The target is citrate lyase acyl carrier protein 2 from Enterobacteriaceae.

Target sequence: MKIIKDALAGTLESSDVMIRIGPSSEPGIRLELESLVKQQFGAAIEQVVRETLAKLGVERALVSVDDKGALECILRARVQAAALRAAEQTEIQWSAL

Starting minibinder sequence: RKLNFSKEELKELKEIVKKNAKGFFDAKNEKRLIARVVLFFTMYGIEVSYDKKQIKKLKKLLEKLAKQ

Predicted structure:
């Protein structure tokens, strides 16, 4: 899956997460994380984001995460939605959740 | 937007639940179904916020639909 444009998924409301994904000229996933629970859960949030993108076959992206305390299942859903939008894909990959 | 679905949206949700609810309602299967529903509605263009109150409502709705 190739990231070809900037896209957003989610909200900045309490218990939600906003994911921004955009194209990168560099290989790999460049991830910036802001989170209300960064000190305690930042590594776990990053792992979920990187795992989901790996399952989707995303090899290059600029990713911005603004987490307001989202449940993991919400985070996974928002990450895939942002990636699909940024790749201009509409087919949901259920196995990547 | 809050978790408040039209009749048409509820029909779509019921179809997702039917396809995904077998063996439903241990904690792992519940989280998986929630993720699938959230992703589906996000891609459908429904931007719902999911705080703890809304997740509880969603769980109750999914249980009701799975029993039909």
């Amino acid at each position: 899956m190739k990231i070809i444009k900037d896209a957003l998924a989610g909200t900045l409301e309490s218990s939600d997460v906003m994911i921004r994904i955009g194209p990168s000229s560099e290989p790999g996933i460049r991830l910036e994380l802001e989170s209300l629970v960064k000190q305690q859960f930042g590594a776990a949030i990053e792992q979920v984001v990187r795992e989901t993108l790996a399952k989707l076959g995303v090899e290059r992206a600029l990713v911005s995460v603004d987490d307001k305390g989202a449940l993991e299942c919400i985070l996974r859903a928002r990450v895939q939605a942002a990636a699909l939008r940024a790749a201009e894909q509409t087919e949901i990959q259920w196995s990547a959740l | 937007r809050k978790l408040n679905f039209s009749k048409e949206e509820l029909k779509e949700l019921k179809e997702i639940v039917k396809k995904n609810a077998k063996g439903f309602f241990d904690a792992k299967n519940e989280k998986r179904l929630i993720a699938r529903v959230v992703l589906f509605f996000t891609m459908y263009g429904i931007e719902v916020s999911y705080d703890k109150k809304q997740i509880k409502k969603l769980k109750k709705l999914l249980e009701k639909l799975a029993k039909q």

Every effect here comes from comparing predicted interfaces, so structures and outcomes alike are computed, not measured.

In the first trial, Leu39 to Lys yields a binder predicted to grip the target far less firmly than the starting design. Leu39, in the binder's second helix, lies against the target's Ala77, Gln80, Ala81, Ile92 and Leu97. With lysine, the binder cannot be placed reliably, probably because this largely nonpolar patch offers little to compensate a buried charge. The starting design remains the current lead.

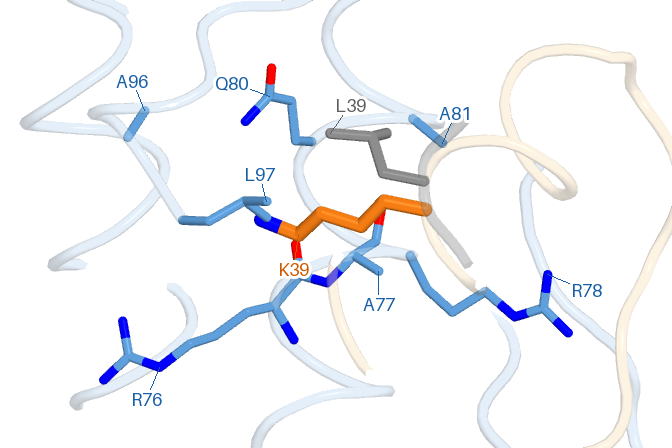
Leu39 to Lys, laid onto the earlier design's pose, with the old side chain gray, the new one orange and target residues including Ala77, Gln80, Ala81 and Leu97 blue. Only one of the repeated predictions is pictured each time, with dashes for its possible hydrogen bonds; the text counts only contacts that most of the models share.

Change Ala35 to Val and the design ends up a much stronger predicted binder. In the second helix, alanine touches the target's Cys73 and Leu97, whereas valine meets Cys73, Arg76 and Ala77, suggesting that its two extra methyl groups fill spare room. The binder's Ile16 also reaches target Trp94, and its Lys31 forms a salt bridge with target Glu72, though close to the like charge of Arg76. Binder residues Arg36 and Leu39 give up some packing. The variant becomes the current lead.

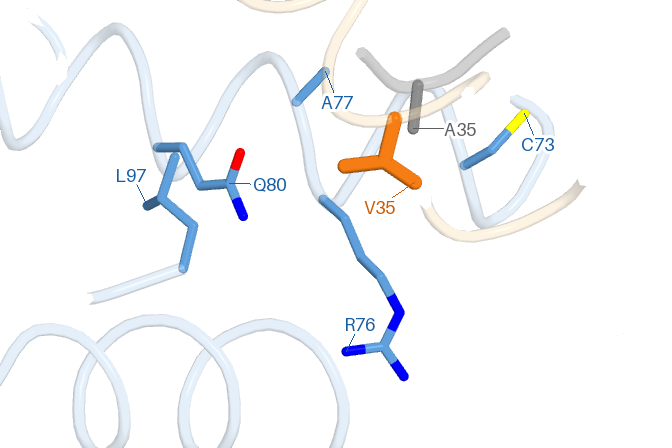
Ala35 to Val, with the target's Cys73, Arg76, Ala77, Gln80 and Leu97.

Tyr50 to Thr is predicted to render the binder more potent at binding than the current lead. Both side chains, in the loop after the second helix, rest against the target's Ile74, but threonine adds a hydrogen bond to the backbone of target Ser15. Its shorter reach may put a hydroxyl where it can be used. Binder Ile55 gains contact with Ile74, while the loop loses other links, including the salt bridge from Glu47 to target Arg85. Thr50 is carried forward with Val35.

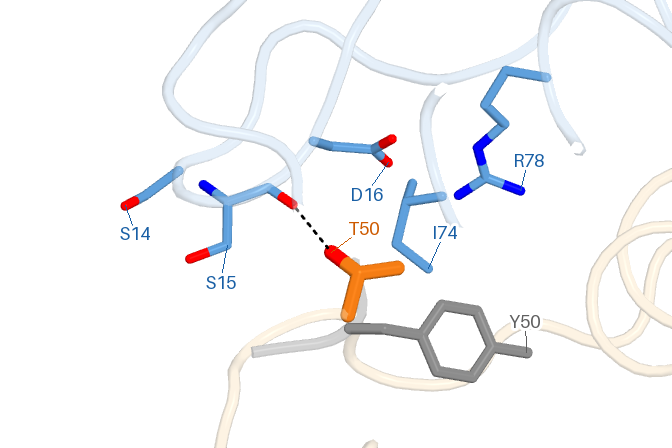
Tyr50 to Thr, with the target's Ser15, Asp16, Ile74 and Arg78.

Carrying Met43 to Phe, the binder is severely impaired in predicted binding relative to the current lead. This second-helix methionine fits against the target's Ala81, Leu84, Arg85 and Ile92. Phenylalanine keeps the last three but leaves Ala81 for Thr90 and Glu91. A rigid ring apparently cannot follow the surface as the flexible methionine does, and Met43 stays.

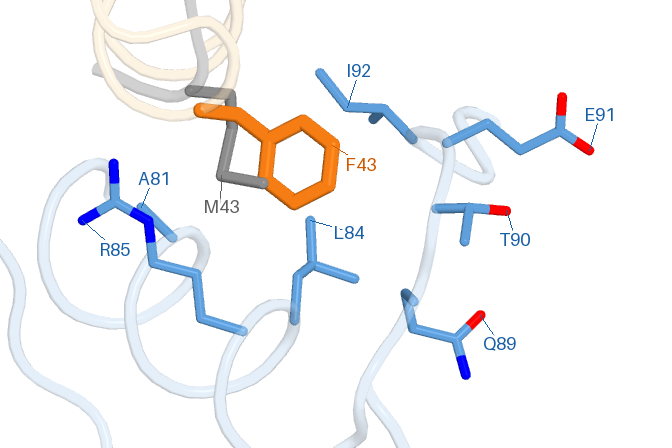
Met43 to Phe, with the target's Ala81, Leu84, Arg85 and Gln89 through Ile92.

Computed affinity following Asp51 to Thr falls sharply from that of the current lead. Asp51, a binder loop residue, only grazes the target's Ser15 and Leu71, yet the variant has no dependable bound arrangement. Such slight contacts do not explain the loss. Aspartate often caps the start of a helix and might do so for the binder's third, but that is conjecture. The substitution is dropped.

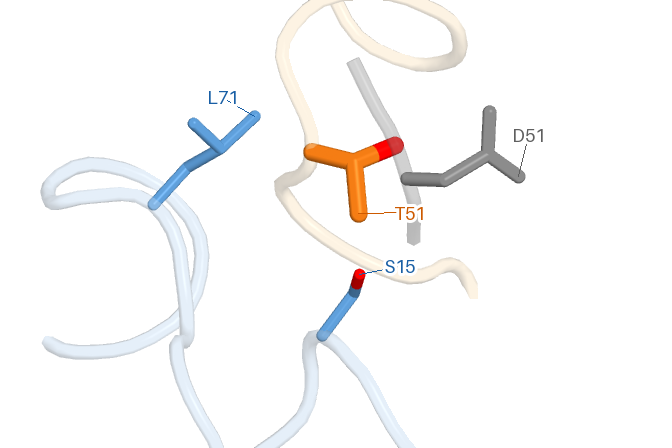
Asp51 to Thr, laid onto the earlier design's pose beside the target's Ser15 and Leu71.

In the Lys52 to Leu variant, the binder's modelled hold on the target is stronger than the current lead's. Either side chain, at the start of the third helix, merely brushes the target's Leu71. The contact changes lie elsewhere: binder Asn20 and Phe24 replace Ile16 against target Trp94, with Asn20 forming a hydrogen bond, while binder Leu39 and Ile55 part from target Ile92 and Leu71, respectively. The benefit may therefore come indirectly, from how the binder sits. Leu52 joins the current lead.

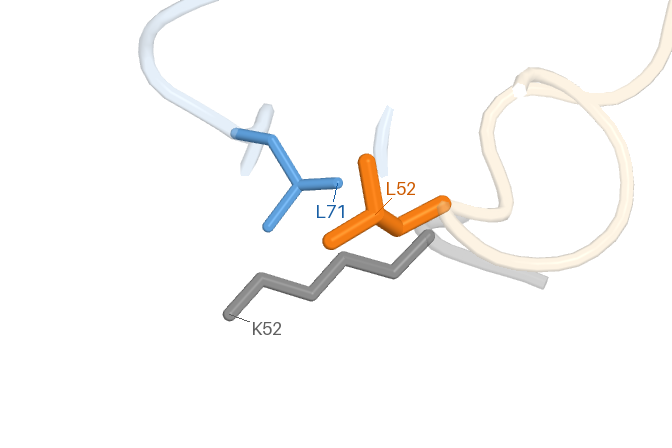
Lys52 to Leu near the target's Leu71, with the old binder laid onto the new pose.

Thr42 to Asp yields a binder expected to grip the target less firmly than the current lead. Threonine, in the second helix, hydrogen-bonds to the target's Arg78. Aspartate turns this into a salt bridge and preserves the contact with target Ala81 and the backbone hydrogen bond to Arg85, but binder Leu39 loses target Trp94. Stripping water from a carboxylate may cost more than the ion pair returns. Thr42 is retained.

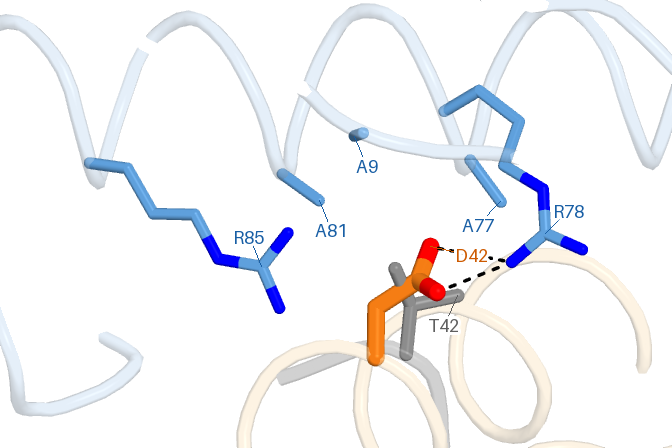
Thr42 to Asp, with the target's Ala77, Arg78, Ala81 and Arg85.

Swap in Met43 to Phe again, now alongside Leu52, and the predicted result is a far weaker binder than the current lead. The ring once more trades the target's Ala81 for Thr90 and Glu91. Binder Leu39 and Tyr44 gain contact with target Ile92, but binder Arg36 loses its hydrogen bonds to the target backbone and Ile55 leaves target Ile74. The repeat suggests that the ring itself fits poorly, and it is not kept.

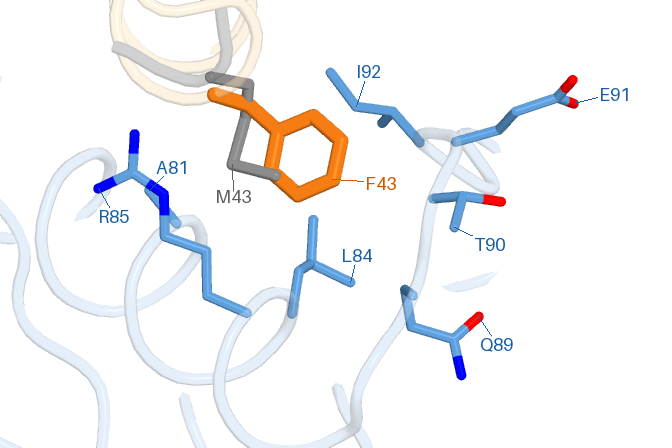
Met43 to Phe in the Leu52 design, with target residues including Ala81, Thr90, Glu91 and Ile92.

Asn20 to Tyr is predicted to make the binder less potent at binding than the current lead. From the first helix, asparagine both touches and hydrogen-bonds to the target's Trp94. Tyrosine lies against target Glu91 instead, holding Trp94 only through a backbone hydrogen bond. New contacts form at target Thr90 and Ile92, while others at Leu97 and Ile74 lapse. The small amide seems the better partner for the tryptophan, and it stays.

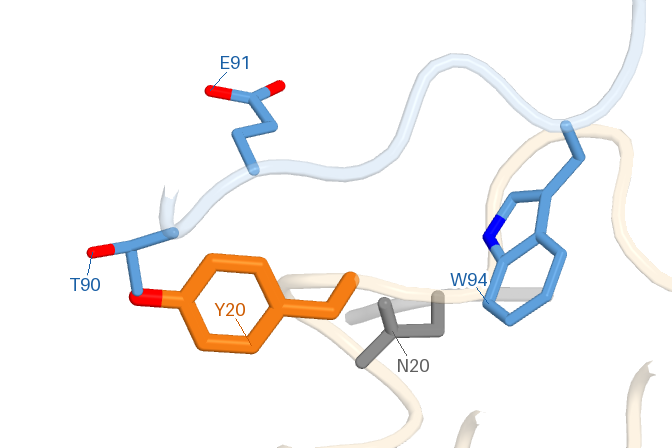
Asn20 to Tyr, with the target's Thr90, Glu91 and Trp94.

Carrying Arg36 to Asn, the binder is essentially unchanged from the current lead in computed binding. The second-helix arginine hydrogen-bonds to the backbone of the target's Trp94 and Leu97. Asparagine forfeits those bonds but still leans on Trp94, and binder Arg32, a turn away, takes over the bond to Leu97, which may offset the loss. The current lead keeps Arg36.

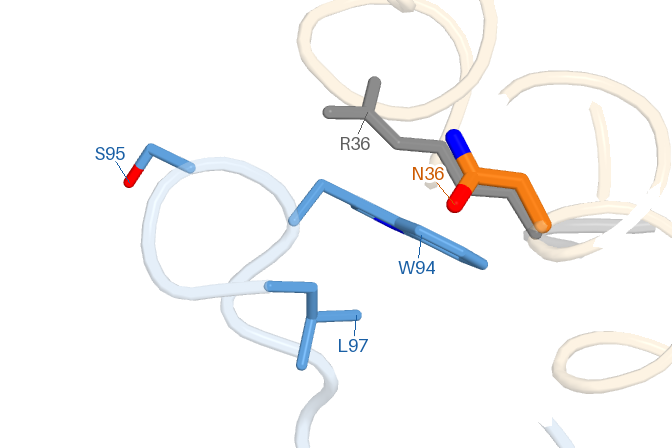
Arg36 to Asn, with the target's Trp94, Ser95 and Leu97.

Predicted affinity following Val38 to Ser, with the current lead as reference, decreases greatly. Valine, in the second helix, nestles against the target's Ile74 and Ala77, which the smaller, polar serine scarcely reaches. The binder also loses the salt bridge from Lys31 to target Glu72 and the hydrogen bond from Thr50 to target Ser15. Nonpolar bulk here probably helps seat the surrounding interface, and Val38 remains.

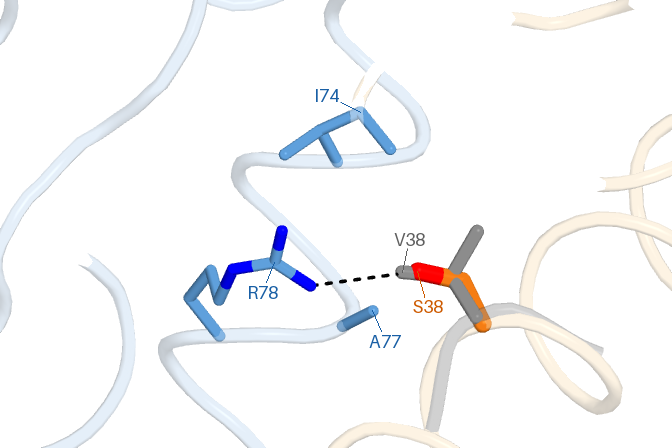
Val38 to Ser, with the target's Ile74, Ala77 and Arg78.

In the Glu47 to Ser variant, the binder's predicted hold is about the same as the current lead's. This loop glutamate pairs with the target's Arg78 and Arg85 in the starting design, but by now it only skims target Thr11. Serine makes no lasting contact, so little seems to be lost or gained. The substitution is not carried forward.

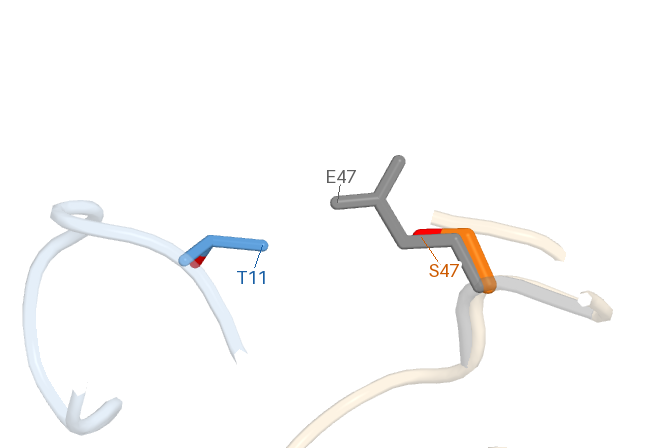
Glu47 to Ser, with the target's Thr11.

Arg1 to Glu yields a binder that, as modelled, grips the target much less firmly than the current lead. The arginine at the binder's amino terminus forms a salt bridge with the target's Asp16. Glutamate, bearing the same charge as Asp16, finds no stable partner. Binder Thr50 also loses its hydrogen bond to target Ser15, and Ile55 its contact with target Ile74, so the bridge may steady this whole region. Arg1 is kept.

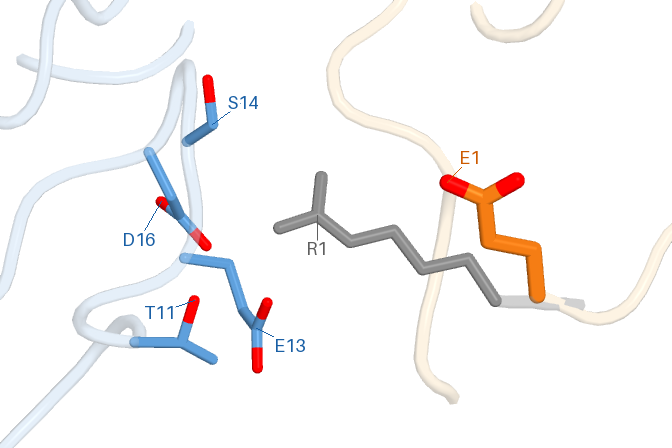
Arg1 to Glu, with the target's Thr11, Glu13, Ser14 and Asp16.

Change Arg1 to Tyr and the design ends up far weaker than the current lead in predicted binding. Tyrosine cannot form the salt bridge to the target's Asp16 and settles nowhere else. Binder Asn20 is left with only a backbone hydrogen bond to target Trp94, and Ile55 again leaves target Ile74. Since tyrosine is neutral, losing the positive side chain appears costly even without added repulsion. The current lead stands.

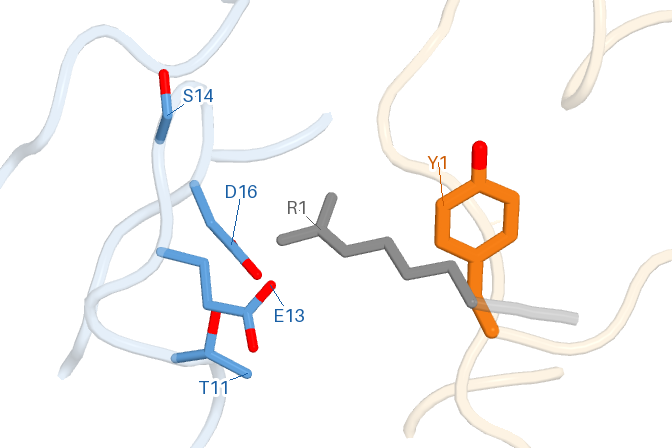
Arg1 to Tyr, with the target's Thr11, Glu13, Ser14 and Asp16.

Leu39 to Phe is expected to render the binder far less potent at binding than the current lead. Leucine at this stage contacts the target's Gln80, Ala81, Leu84 and Trp94, and phenylalanine adds Ala77, Ile92 and Leu97. However, binder Met43 loses Ile92, Thr50 loses its bond to target Ser15, and the bond to Leu97 passes from binder Arg36 to Arg32. The ring may win its contacts by displacing its neighbours. Taken with the lysine trial, this suggests that both size and nonpolar character matter here. Leu39 stays.

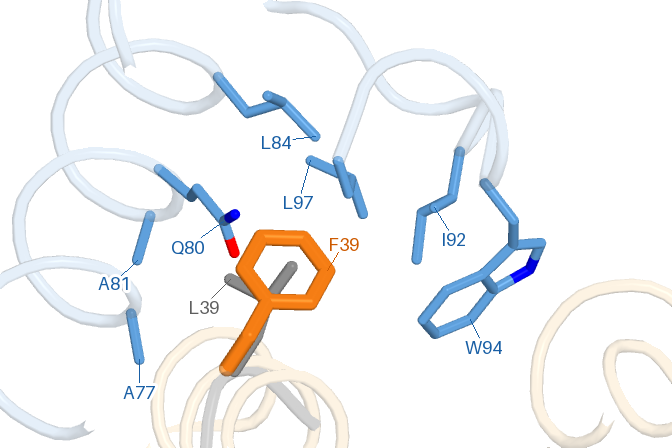
Leu39 to Phe, with the target's Ala77, Gln80, Ala81, Leu84, Ile92, Trp94 and Leu97.

Carrying Leu52 to Arg, the binder is impaired in modelled binding relative to the current lead. Arginine makes fuller contact with the target's Leu71 than leucine does, and binder Ile55 and Leu39 regain target Leu71 and Ile92, respectively. Binder Asn20 and Phe24, however, let go of target Trp94. This largely reverses the changes seen when leucine replaces lysine, hinting that a long, positive side chain here favors a poorer seating. Leu52 is retained.

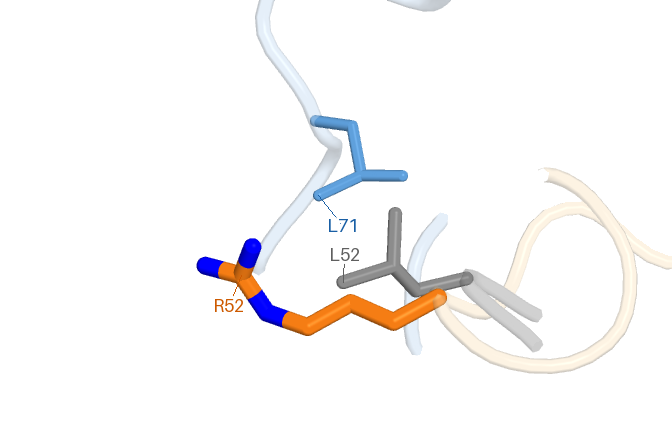
Leu52 to Arg near the target's Leu71, with the old binder laid onto the new pose.

Computed affinity following Asn20 to Ile drops far below that of the current lead. The variant has no trustworthy placement on the target, so its contacts cannot be read. Isoleucine is similar to asparagine in size, but its side chain cannot hydrogen-bond to the target's Trp94. As with tyrosine, loss of the compact amide is a plausible cause, and Asn20 remains.

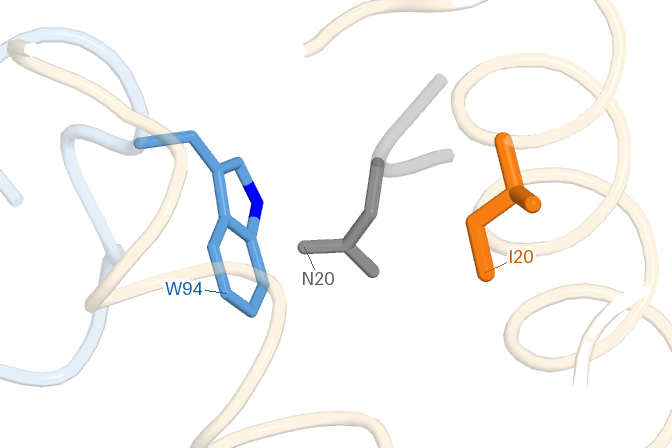
Asn20 to Ile, laid onto the earlier design's pose beside the target's Trp94.

In the Arg1 to Phe variant, the binder's predicted hold is much weaker than the current lead's. The salt bridge to the target's Asp16 disappears, and the ring makes no persistent contact in its place. Acidic and aromatic replacements thus fare alike, pointing to the missing ion pair as their shared defect. The substitution is discarded.

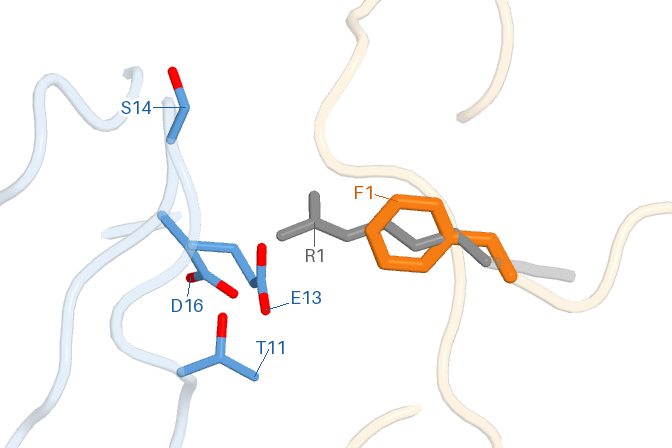
Arg1 to Phe, with the target's Thr11, Glu13, Ser14 and Asp16.

The best design overall combines Ala35 to Val, Tyr50 to Thr and Lys52 to Leu. It is predicted to bind far better than the starting design, and its interface is modelled with confidence.

Final sequence: RKLNFSKEELKELKEIVKKNAKGFFDAKNEKRLIVRVVLFFTMYGIEVSTDLKQIKKLKKLLEKLAKQ

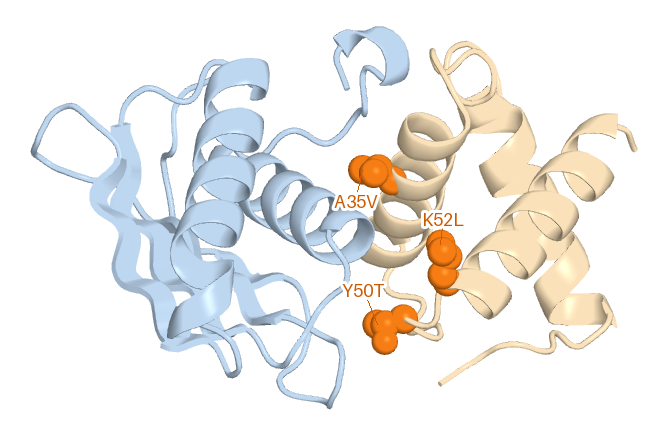
The whole final complex, with the target pale blue, the binder pale orange and the binder's Val35, Thr50 and Leu52 side chains as orange spheres.

Against this target, the predictions favor a binder helix that lays medium-sized nonpolar side chains along the target surface from Cys73 to Arg85. Binder Val35, Val38, Leu39 and Met43 carry this core, with the untested Ile34 beside them. Fit appears to matter more than the extent of contact: valine outperforms alanine at 35 and serine at 38, but phenylalanine at 39 or 43 is best avoided, as is lysine at 39. At binder position 42, a neutral hydroxyl is preferred to a carboxylate, even facing the target's Arg78.

Around that core, the predictions favor specific polar partners on the binder: arginine at 1 for the target's Asp16, asparagine at 20 for its Trp94, and threonine at 50 for its Ser15 backbone. Acidic or aromatic residues at 1, tyrosine or isoleucine at 20, and threonine in place of Asp51 all lower predicted affinity. Binder position 52 does better with leucine than with lysine or arginine, despite hardly meeting the target. Positions 36 and 47 of the binder look more forgiving, accepting asparagine and serine, respectively, with little predicted change.